Engineer: How does a small helical binder cover a surface where nonpolar side chains lie among negatively charged glutamates? That is the problem at this site on a transposase, and the candidate is a 68-residue minibinder.

The target sequence, possibly one domain of the protein, is MNSIPVPHRIGEPQVQADFAPGTLDERLVDRLSRFLEEAEPVLFSPGTVPDPFSDSQDMFVRVGIMTDGTWVWQLAWADYVKYHRVAPPSEFLDHIISLNFTAPELTIERTLEIAEAEGLPLPE

The starting binder is MDEFYELLDELKERGIFTMFSEKTLEKIYKRYEIVAEIDSEDEKIKKAKNLVDSMYYQVINYLKELLQ

In silico complex, binder last:
């Protein structure tokens, strides 16, 4: 079990919880990882960090903060899904299924509101 | 010719891959293009423009670094 940041509804506190590899239905992997990667970026970062689900020190996951206007998650979750089949919380997965794996388009003003609500560092 | 697409074309020609989907990078670029014409004194609009600009410049710097 690996303790990682949990996807959360906008404005709710960031928590960590244990997740397990191989728990996601294989048929959902491509659509879910694509949704998680291609939603709205609110914090772009070109860096990587070590993959917590890999035994190897040379495996990495991406950094960034994503939203679909309702939920916020770290970009690393696209990698957890794609490379390890880690199932996200069922409430979040059910939400994504209800969207037919399609994130709505957000205005730039809404993106700023979310970044501010999440306490993300904003450029001056 | 837009610098964003010029950098992507050069990466493709040299067979260099990014770790981000082109769709995600293009979304950031298209937002930058939209806000580039905004000249407003409204503080909320200025902050939103700064956020979009900052992400775009991070994308451009990332693409340039891959070509080095």
């Amino acid at each position: 079990m690996n303790s990682i940041p949990v996807p959360h509804r906008i404005g709710e506190p960031q928590v960590q919880a244990d997740f397990a590899p191989g728990t996601l239905d294989e048929r959902l992997v491509d659509r879910l990882s694509r949704f998680l990667e291609e939603a709205e970026p609110v914090l772009f970062s070109p860096g990587t960090v070590p993959d917590p689900f890999s035994d190897s020190q040379d495996m990495f996951v991406r950094v960034g903060i994503m939203t679909d206007g309702t939920w916020v998650w770290q970009l690393a979750w696209a990698d957890y899904v794609k490379y390890h089949r880690v199932a996200p919380p069922s409430e979040f997965l059910d939400h994504i299924i209800s969207l037919n794996f399609t994130a709505p388009e957000l205005t730039i003003e809404r993106t700023l509101e979310i970044a501010e609500a999440e306490g993300l560092p904003l450029p001056e | 010719m837009d610098e964003f697409y010029e950098l992507l074309d050069e990466l493709k020609e040299r067979g260099i891959f990014t770790m981000f989907s082109e769709k995600t990078l293009e979304k950031i670029y298209k937002r930058y293009e939209i806000v580039a014409e905004i000249d407003s004194e409204d503080e909320k609009i200025k902050k939103a423009k700064n956020l979009v600009d900052s992400m775009y410049y991070q994308v451009i710097n990332y693409l340039k670094e891959l070509l080095q």

Analyst: It has to shield the nonpolar groups from water while leaving the charges solvated or paired. All the structures and binding effects discussed here are computed predictions, not laboratory measurements.

Engineer: With the starting binder as our working design, what does tyrosine in place of Met19 do?

Analyst: That mutant scores far below the working design. Met19, in a binder loop, rests against the target's Pro46, Thr48 and Arg62, and its backbone hydrogen-bonds to Arg62. With tyrosine, the model cannot place the binder reliably. A rigid ring may fit poorly where a flexible chain lies.

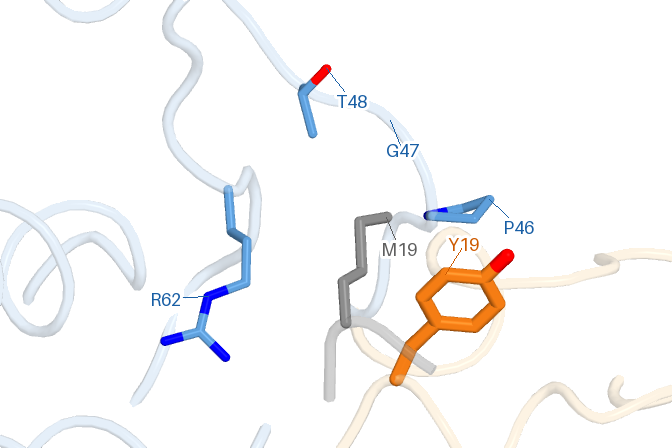
Tyrosine in place of binder Met19 near target Pro46, Thr48 and Arg62, with the old side chain gray, the new one orange and target residues blue. In every panel, a dashed line is a polar contact in that particular model; the text follows the consensus of the predictions, so the two can differ.

Engineer: What about glutamate in place of Lys23?

Analyst: The score is about the same. The lysine, on the binder's second helix, forms a salt bridge with target Glu38. Glutamate still touches Glu38 despite their like charges, which suggests that the bridge contributes little. Lysine stays.

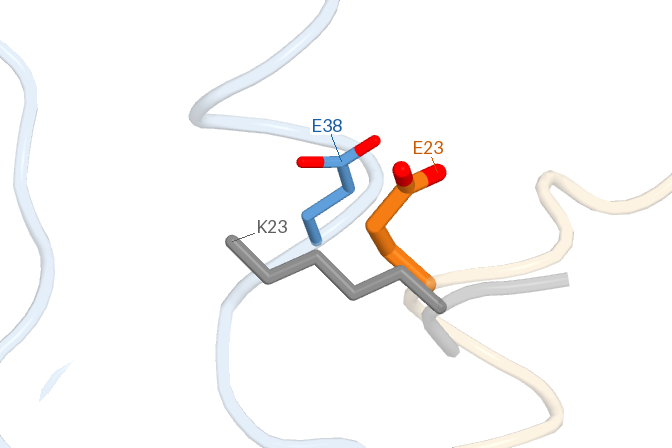
Glutamate in place of binder Lys23, beside target Glu38.

Engineer: And arginine in place of Lys44?

Analyst: It is predicted to bind far worse. Lys44, on the binder's third helix, makes a salt bridge with target Glu113, while the mutant has no dependable bound arrangement. Arginine keeps the positive charge, so the contacts do not explain this result.

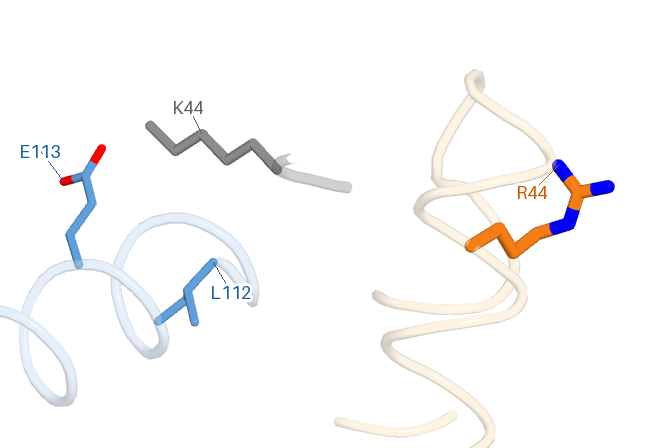
Arginine in place of binder Lys44, near target Leu112 and Glu113.

Engineer: How does histidine in place of Phe20 fare?

Analyst: By the model, it is far less likely to bind. This loop phenylalanine nestles against the target's Phe44, Pro46 and Leu75. With histidine the docking becomes uncertain, perhaps because a smaller, polar ring suits that hydrophobic patch poorly.

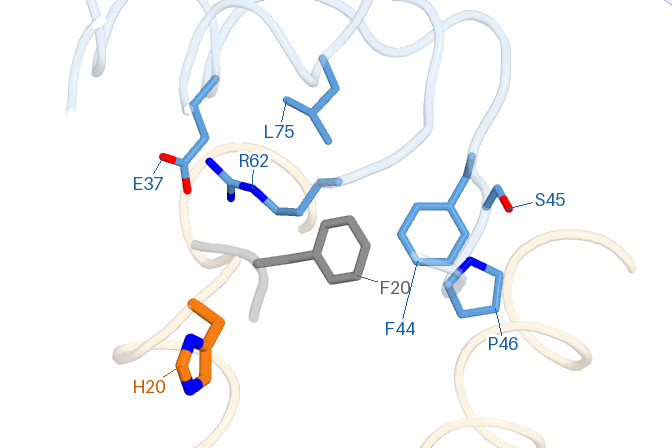
Histidine in place of binder Phe20, near target Phe44, Pro46 and Leu75.

Engineer: What happens with methionine in place of Ala48?

Analyst: It scores far below the working design. The alanine, on the third helix, sits against target Ile108 and Leu112. No convincing complex emerges with methionine, and a plausible reading is that there is little room beyond a methyl group.

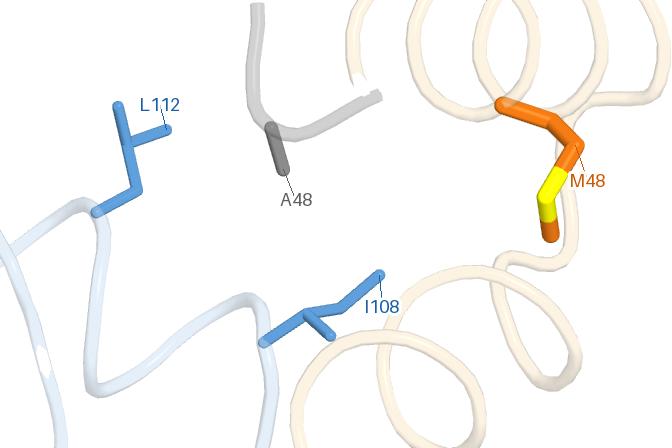
Methionine in place of binder Ala48, near target Ile108 and Leu112.

Engineer: And arginine in place of Leu25?

Analyst: Predicted binding is far worse. Leu25 reaches from the binder's second helix to target Phe44. The mutant cannot be positioned with confidence, possibly because burying a charge in a nonpolar contact costs too much hydration.

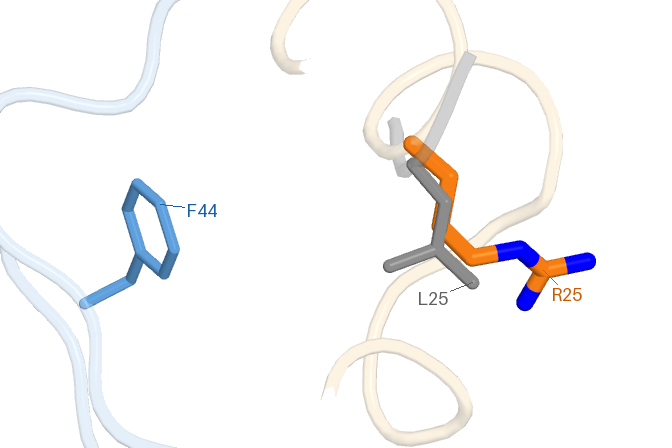
Arginine in place of binder Leu25, with target Phe44.

Engineer: What does asparagine in place of Ser21 do?

Analyst: The mutant is far less likely to bind, by the model. The loop serine touches target Glu37 and hydrogen-bonds to it through its own backbone. Asparagine leaves the binder's placement unresolved. It could offer the same backbone bond, so the contacts give no clear cause.

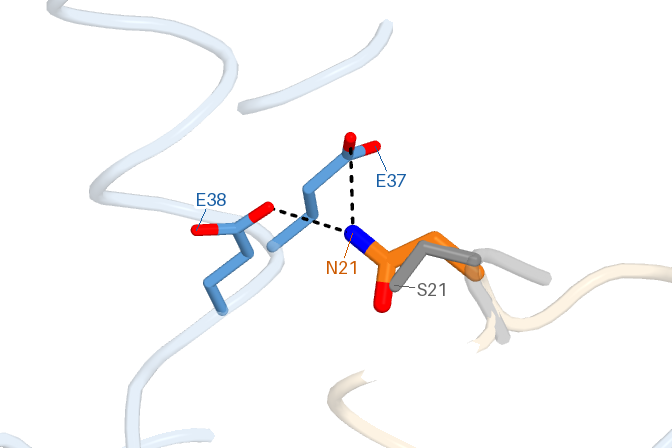
Asparagine in place of binder Ser21, with target Glu37 and Glu38.

Engineer: How about glycine in place of Lys47?

Analyst: That scores far below the working design. The lysine lies along target Leu112, and with glycine the model finds no trustworthy fit. Removing the side chain gives up that contact and may also loosen the binder's third helix.

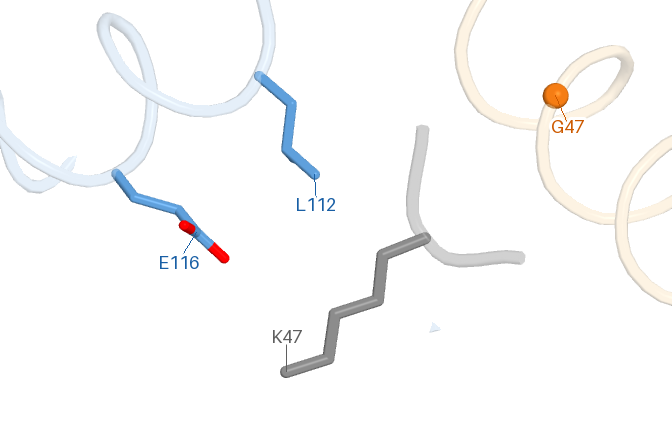
Glycine in place of binder Lys47, near target Leu112 and Glu116.

Engineer: And phenylalanine in place of Leu51?

Analyst: It is predicted to bind better and becomes the working design. From the third helix, leucine contacts target Leu112 and Leu122. The ring keeps those and adds Thr111 and Ala115, probably filling the space more completely. Binder Tyr62 also gains contact with target Phe44. The improvement comes although the binder loses the Ser21 hydrogen bond to target Glu37, the Val35 contact with target Ile108 and the Lys44 salt bridge to target Glu113.

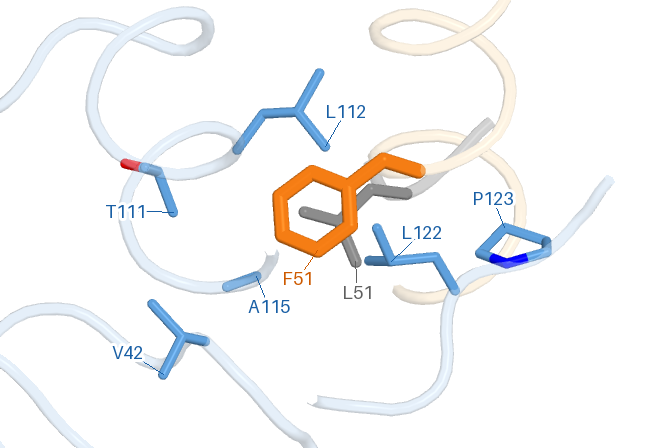
Phenylalanine in place of binder Leu51, among target Thr111, Leu112, Ala115 and Leu122.

Engineer: With Phe51 carried forward, what does proline in place of Phe20 do?

Analyst: It scores below the working design. Proline still meets target Phe44 and Pro46 but misses Leu75, and binder Met19 loses touch with target Pro46. A new salt bridge from binder Lys44 to target Glu109 apparently cannot make up for the thinner hydrophobic contact.

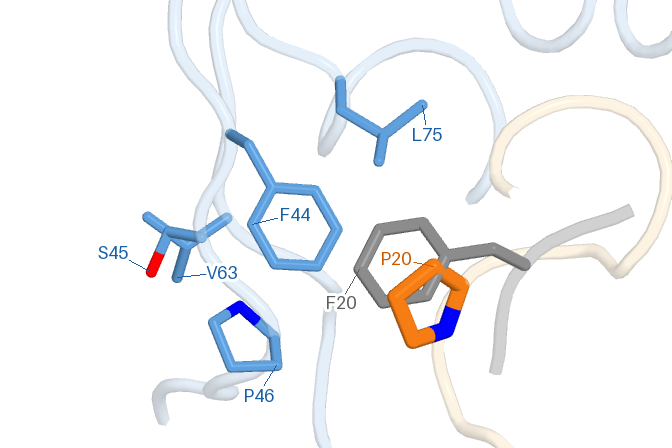
Proline in place of binder Phe20, near target Phe44, Pro46 and Leu75.

Engineer: What about phenylalanine in place of Lys47?

Analyst: The model makes it far less likely to bind. In the working design, this lysine now pairs with target Glu116, whereas the mutant yields no reliable complex. Together with the glycine result, this suggests that the position favors a long, flexible chain with a positive tip.

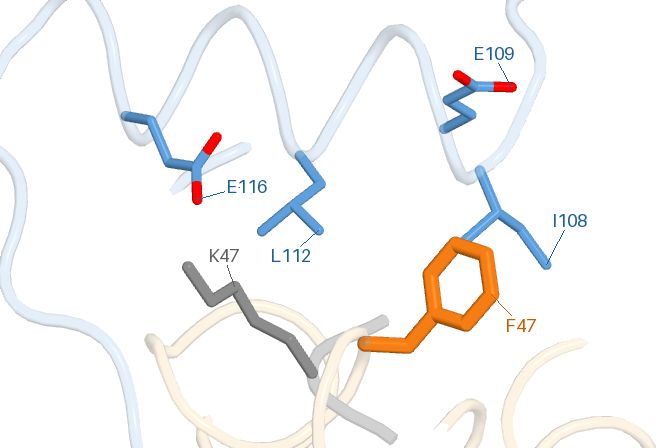
Phenylalanine in place of binder Lys47, near target Leu112 and Glu116.

Engineer: And valine in place of Phe20?

Analyst: It is predicted to bind far worse. Valine holds on to target Phe44 but loses Pro46 and Leu75, while binder Met19 comes away from target Pro46 and Thr48. Since histidine and proline also fall short, the site seems to need both size and nonpolar character.

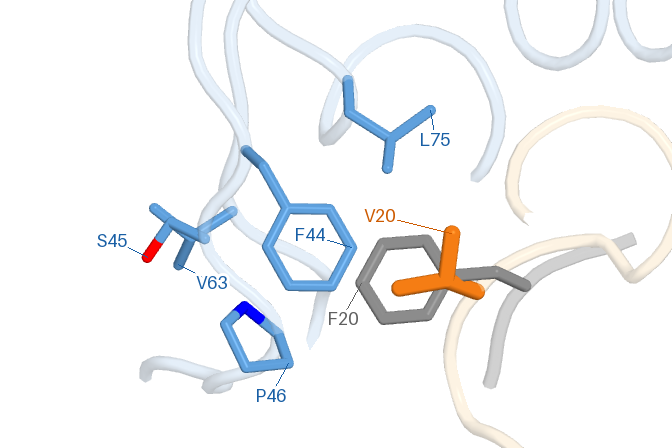
Valine in place of binder Phe20, near target Phe44, Pro46 and Leu75.

Engineer: How does methionine in place of Thr24 fare?

Analyst: It scores above the working design and is carried forward with Phe51. The threonine, on the second helix, touches target Pro41 and hydrogen-bonds to the backbone of target Glu37. Methionine gives up that bond, keeps Pro41 and reaches target Phe44, whose backbone gains a hydrogen bond with binder Gln58. Fuller burial of the target's ring may outweigh the lost polar contact.

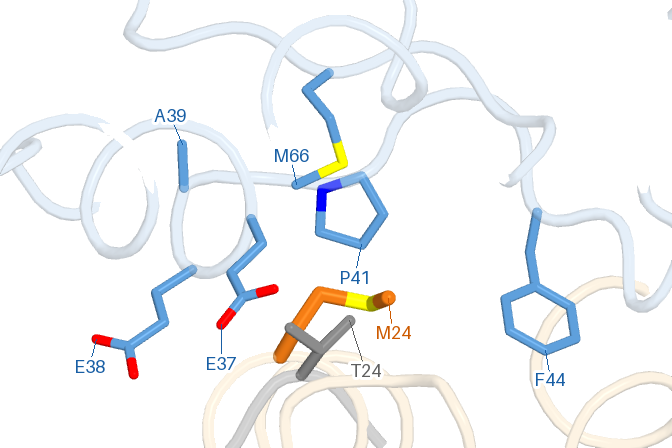
Methionine in place of binder Thr24, near target Glu37, Pro41 and Phe44.

Engineer: What happens with arginine in place of Tyr62?

Analyst: Predicted binding is worse. The tyrosine, on the third helix, covers target Phe44 and Pro46, and arginine retains only Pro46. Binder Met19 also loses target Pro46, and binder Gln58 loses its new hydrogen bond. The aromatic ring probably helps seat this end of the interface.

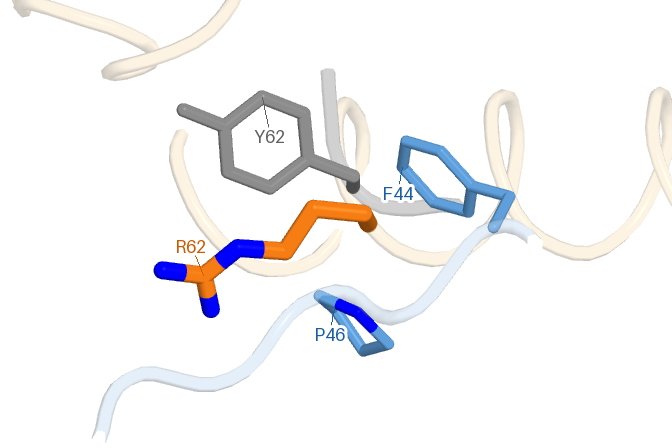
Arginine in place of binder Tyr62, near target Phe44 and Pro46.

Engineer: And phenylalanine in place of Val52?

Analyst: This mutant scores far below the working design. Valine, on the third helix, contacts target Ile108, but the ring meets target Leu112 instead and the binder shifts. Despite new contacts elsewhere, binder Phe20 leaves target Phe44 and Leu75, and binder Met19 loses its backbone bond to target Arg62. Extra bulk here seems to push the loop out of register.

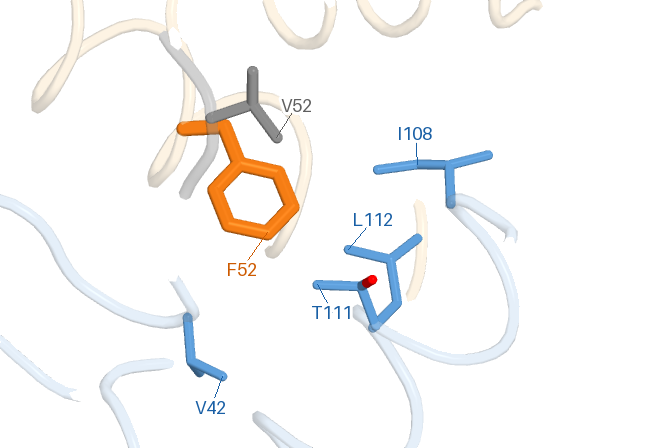
Phenylalanine in place of binder Val52, near target Ile108 and Leu112.

Engineer: What does valine in place of Arg31 do?

Analyst: Binding is far less likely, by the model. The arginine extends from the second helix to form a salt bridge with target Glu40 and lean on target Ile108. The mutant has no well-defined binding position, plausibly because valine lacks both the charge and the reach.

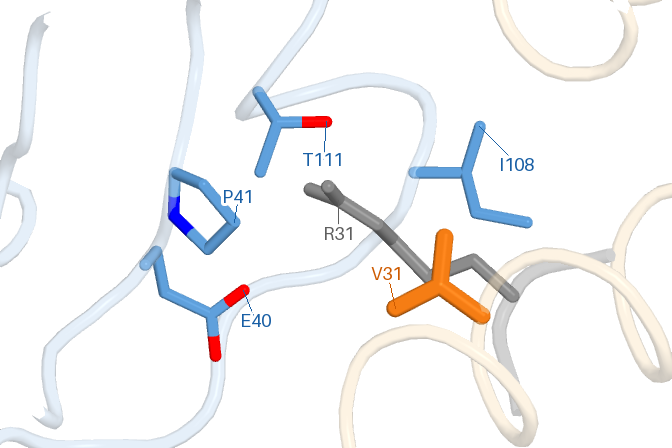
Valine in place of binder Arg31, near target Glu40 and Ile108.

Engineer: How about arginine in place of Lys27?

Analyst: It scores about level with the working design, so lysine stays. This second-helix lysine pairs with target Glu40 and hydrogen-bonds to the backbone of target Glu38 and Ala39. Arginine loses the Ala39 bond, though it touches that residue, and adds a salt bridge to target Glu105. Binder Met19 gains target Gly47, and binder Asn50 bonds to the backbone of target Glu124, without evident benefit.

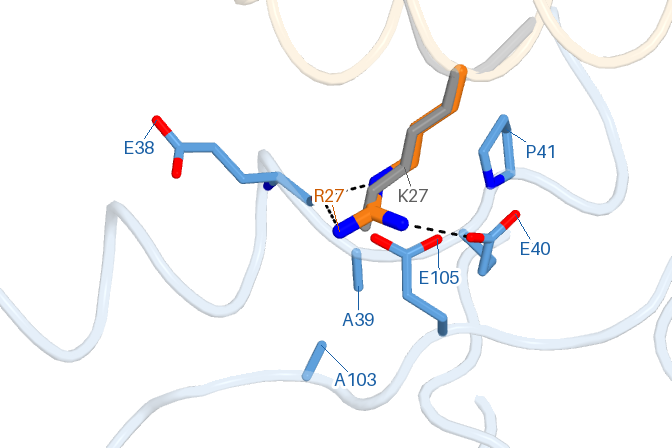
Arginine in place of binder Lys27, near target Glu38, Ala39, Glu40 and Glu105.

Engineer: What does asparagine in place of Ser21 do in this working design?

Analyst: Predicted binding is essentially unchanged, and serine stays. Asparagine keeps the contact with target Glu37 and adds a hydrogen bond to target Glu38. Binder Asn50 bonds to the backbone of target Glu124, while binder Lys27 loses its bridge to target Glu40. The same substitution scores far worse in the starting binder, so Phe51 and Met24 may make the interface more tolerant.

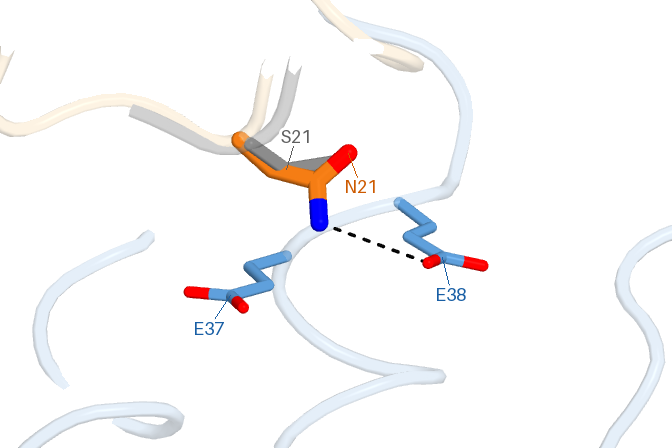
Asparagine in place of binder Ser21, beside target Glu37 and Glu38.

Engineer: And arginine in place of Lys23?

Analyst: It is about as likely to bind, by the model, and is not adopted. Lysine here only touches target Glu38, whereas arginine adds a salt bridge. Binder Ser21 and Asn50 gain contacts, but binder Gln58 loses its bond to target Phe44. As with glutamate earlier, charge at this position seems to matter little.

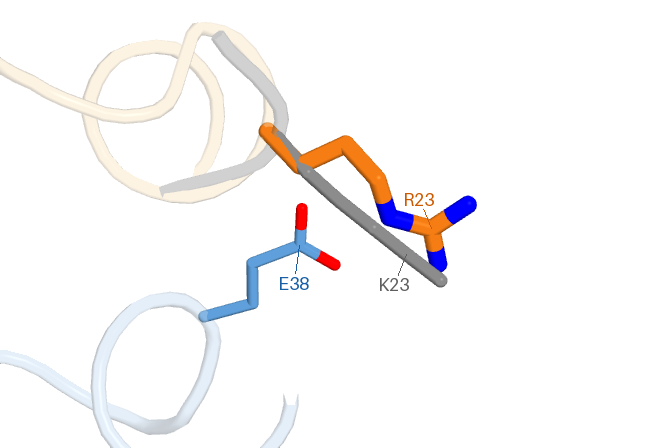
Arginine in place of binder Lys23, beside target Glu38.

Engineer: Which design comes out best overall?

Analyst: The one with phenylalanine in place of Leu51 and methionine in place of Thr24. It scores far above the starting binder, and its interface is predicted with confidence.

Its sequence is MDEFYELLDELKERGIFTMFSEKMLEKIYKRYEIVAEIDSEDEKIKKAKNFVDSMYYQVINYLKELLQ

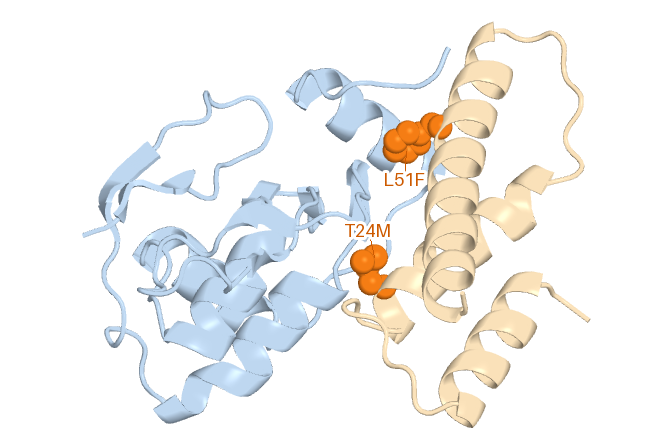
The whole final complex, with the target pale blue, the binder pale orange and binder Met24 and Phe51 as orange spheres.

Engineer: So what does this target want from a binder?

Analyst: The predictions favor well-fitted hydrophobic cover in two regions. Around the target's Pro41, Phe44 and Pro46, the binder supplies aromatic rings at Phe20 and Tyr62, flexible chains at Met19 and Met24, and nonpolar Leu25, Ile28 and Met55. Around the target's Ile108, Leu112 and Leu122, a large ring suits binder position 51, while neighboring Ala48 and Val52 appear best kept small.

They also favor long, positive side chains at binder Arg31 and Lys47, facing target Glu40 and Glu116 respectively. Either lysine or arginine serves at binder position 27, and added polar contacts at positions 21 and 23 bring no clear gain. The changes to avoid are putting charge beside target Phe44, shrinking binder Phe20, and forcing bulk into binder positions 19, 48 or 52. Even a swap that preserves charge deserves checking, as binder Lys44 shows.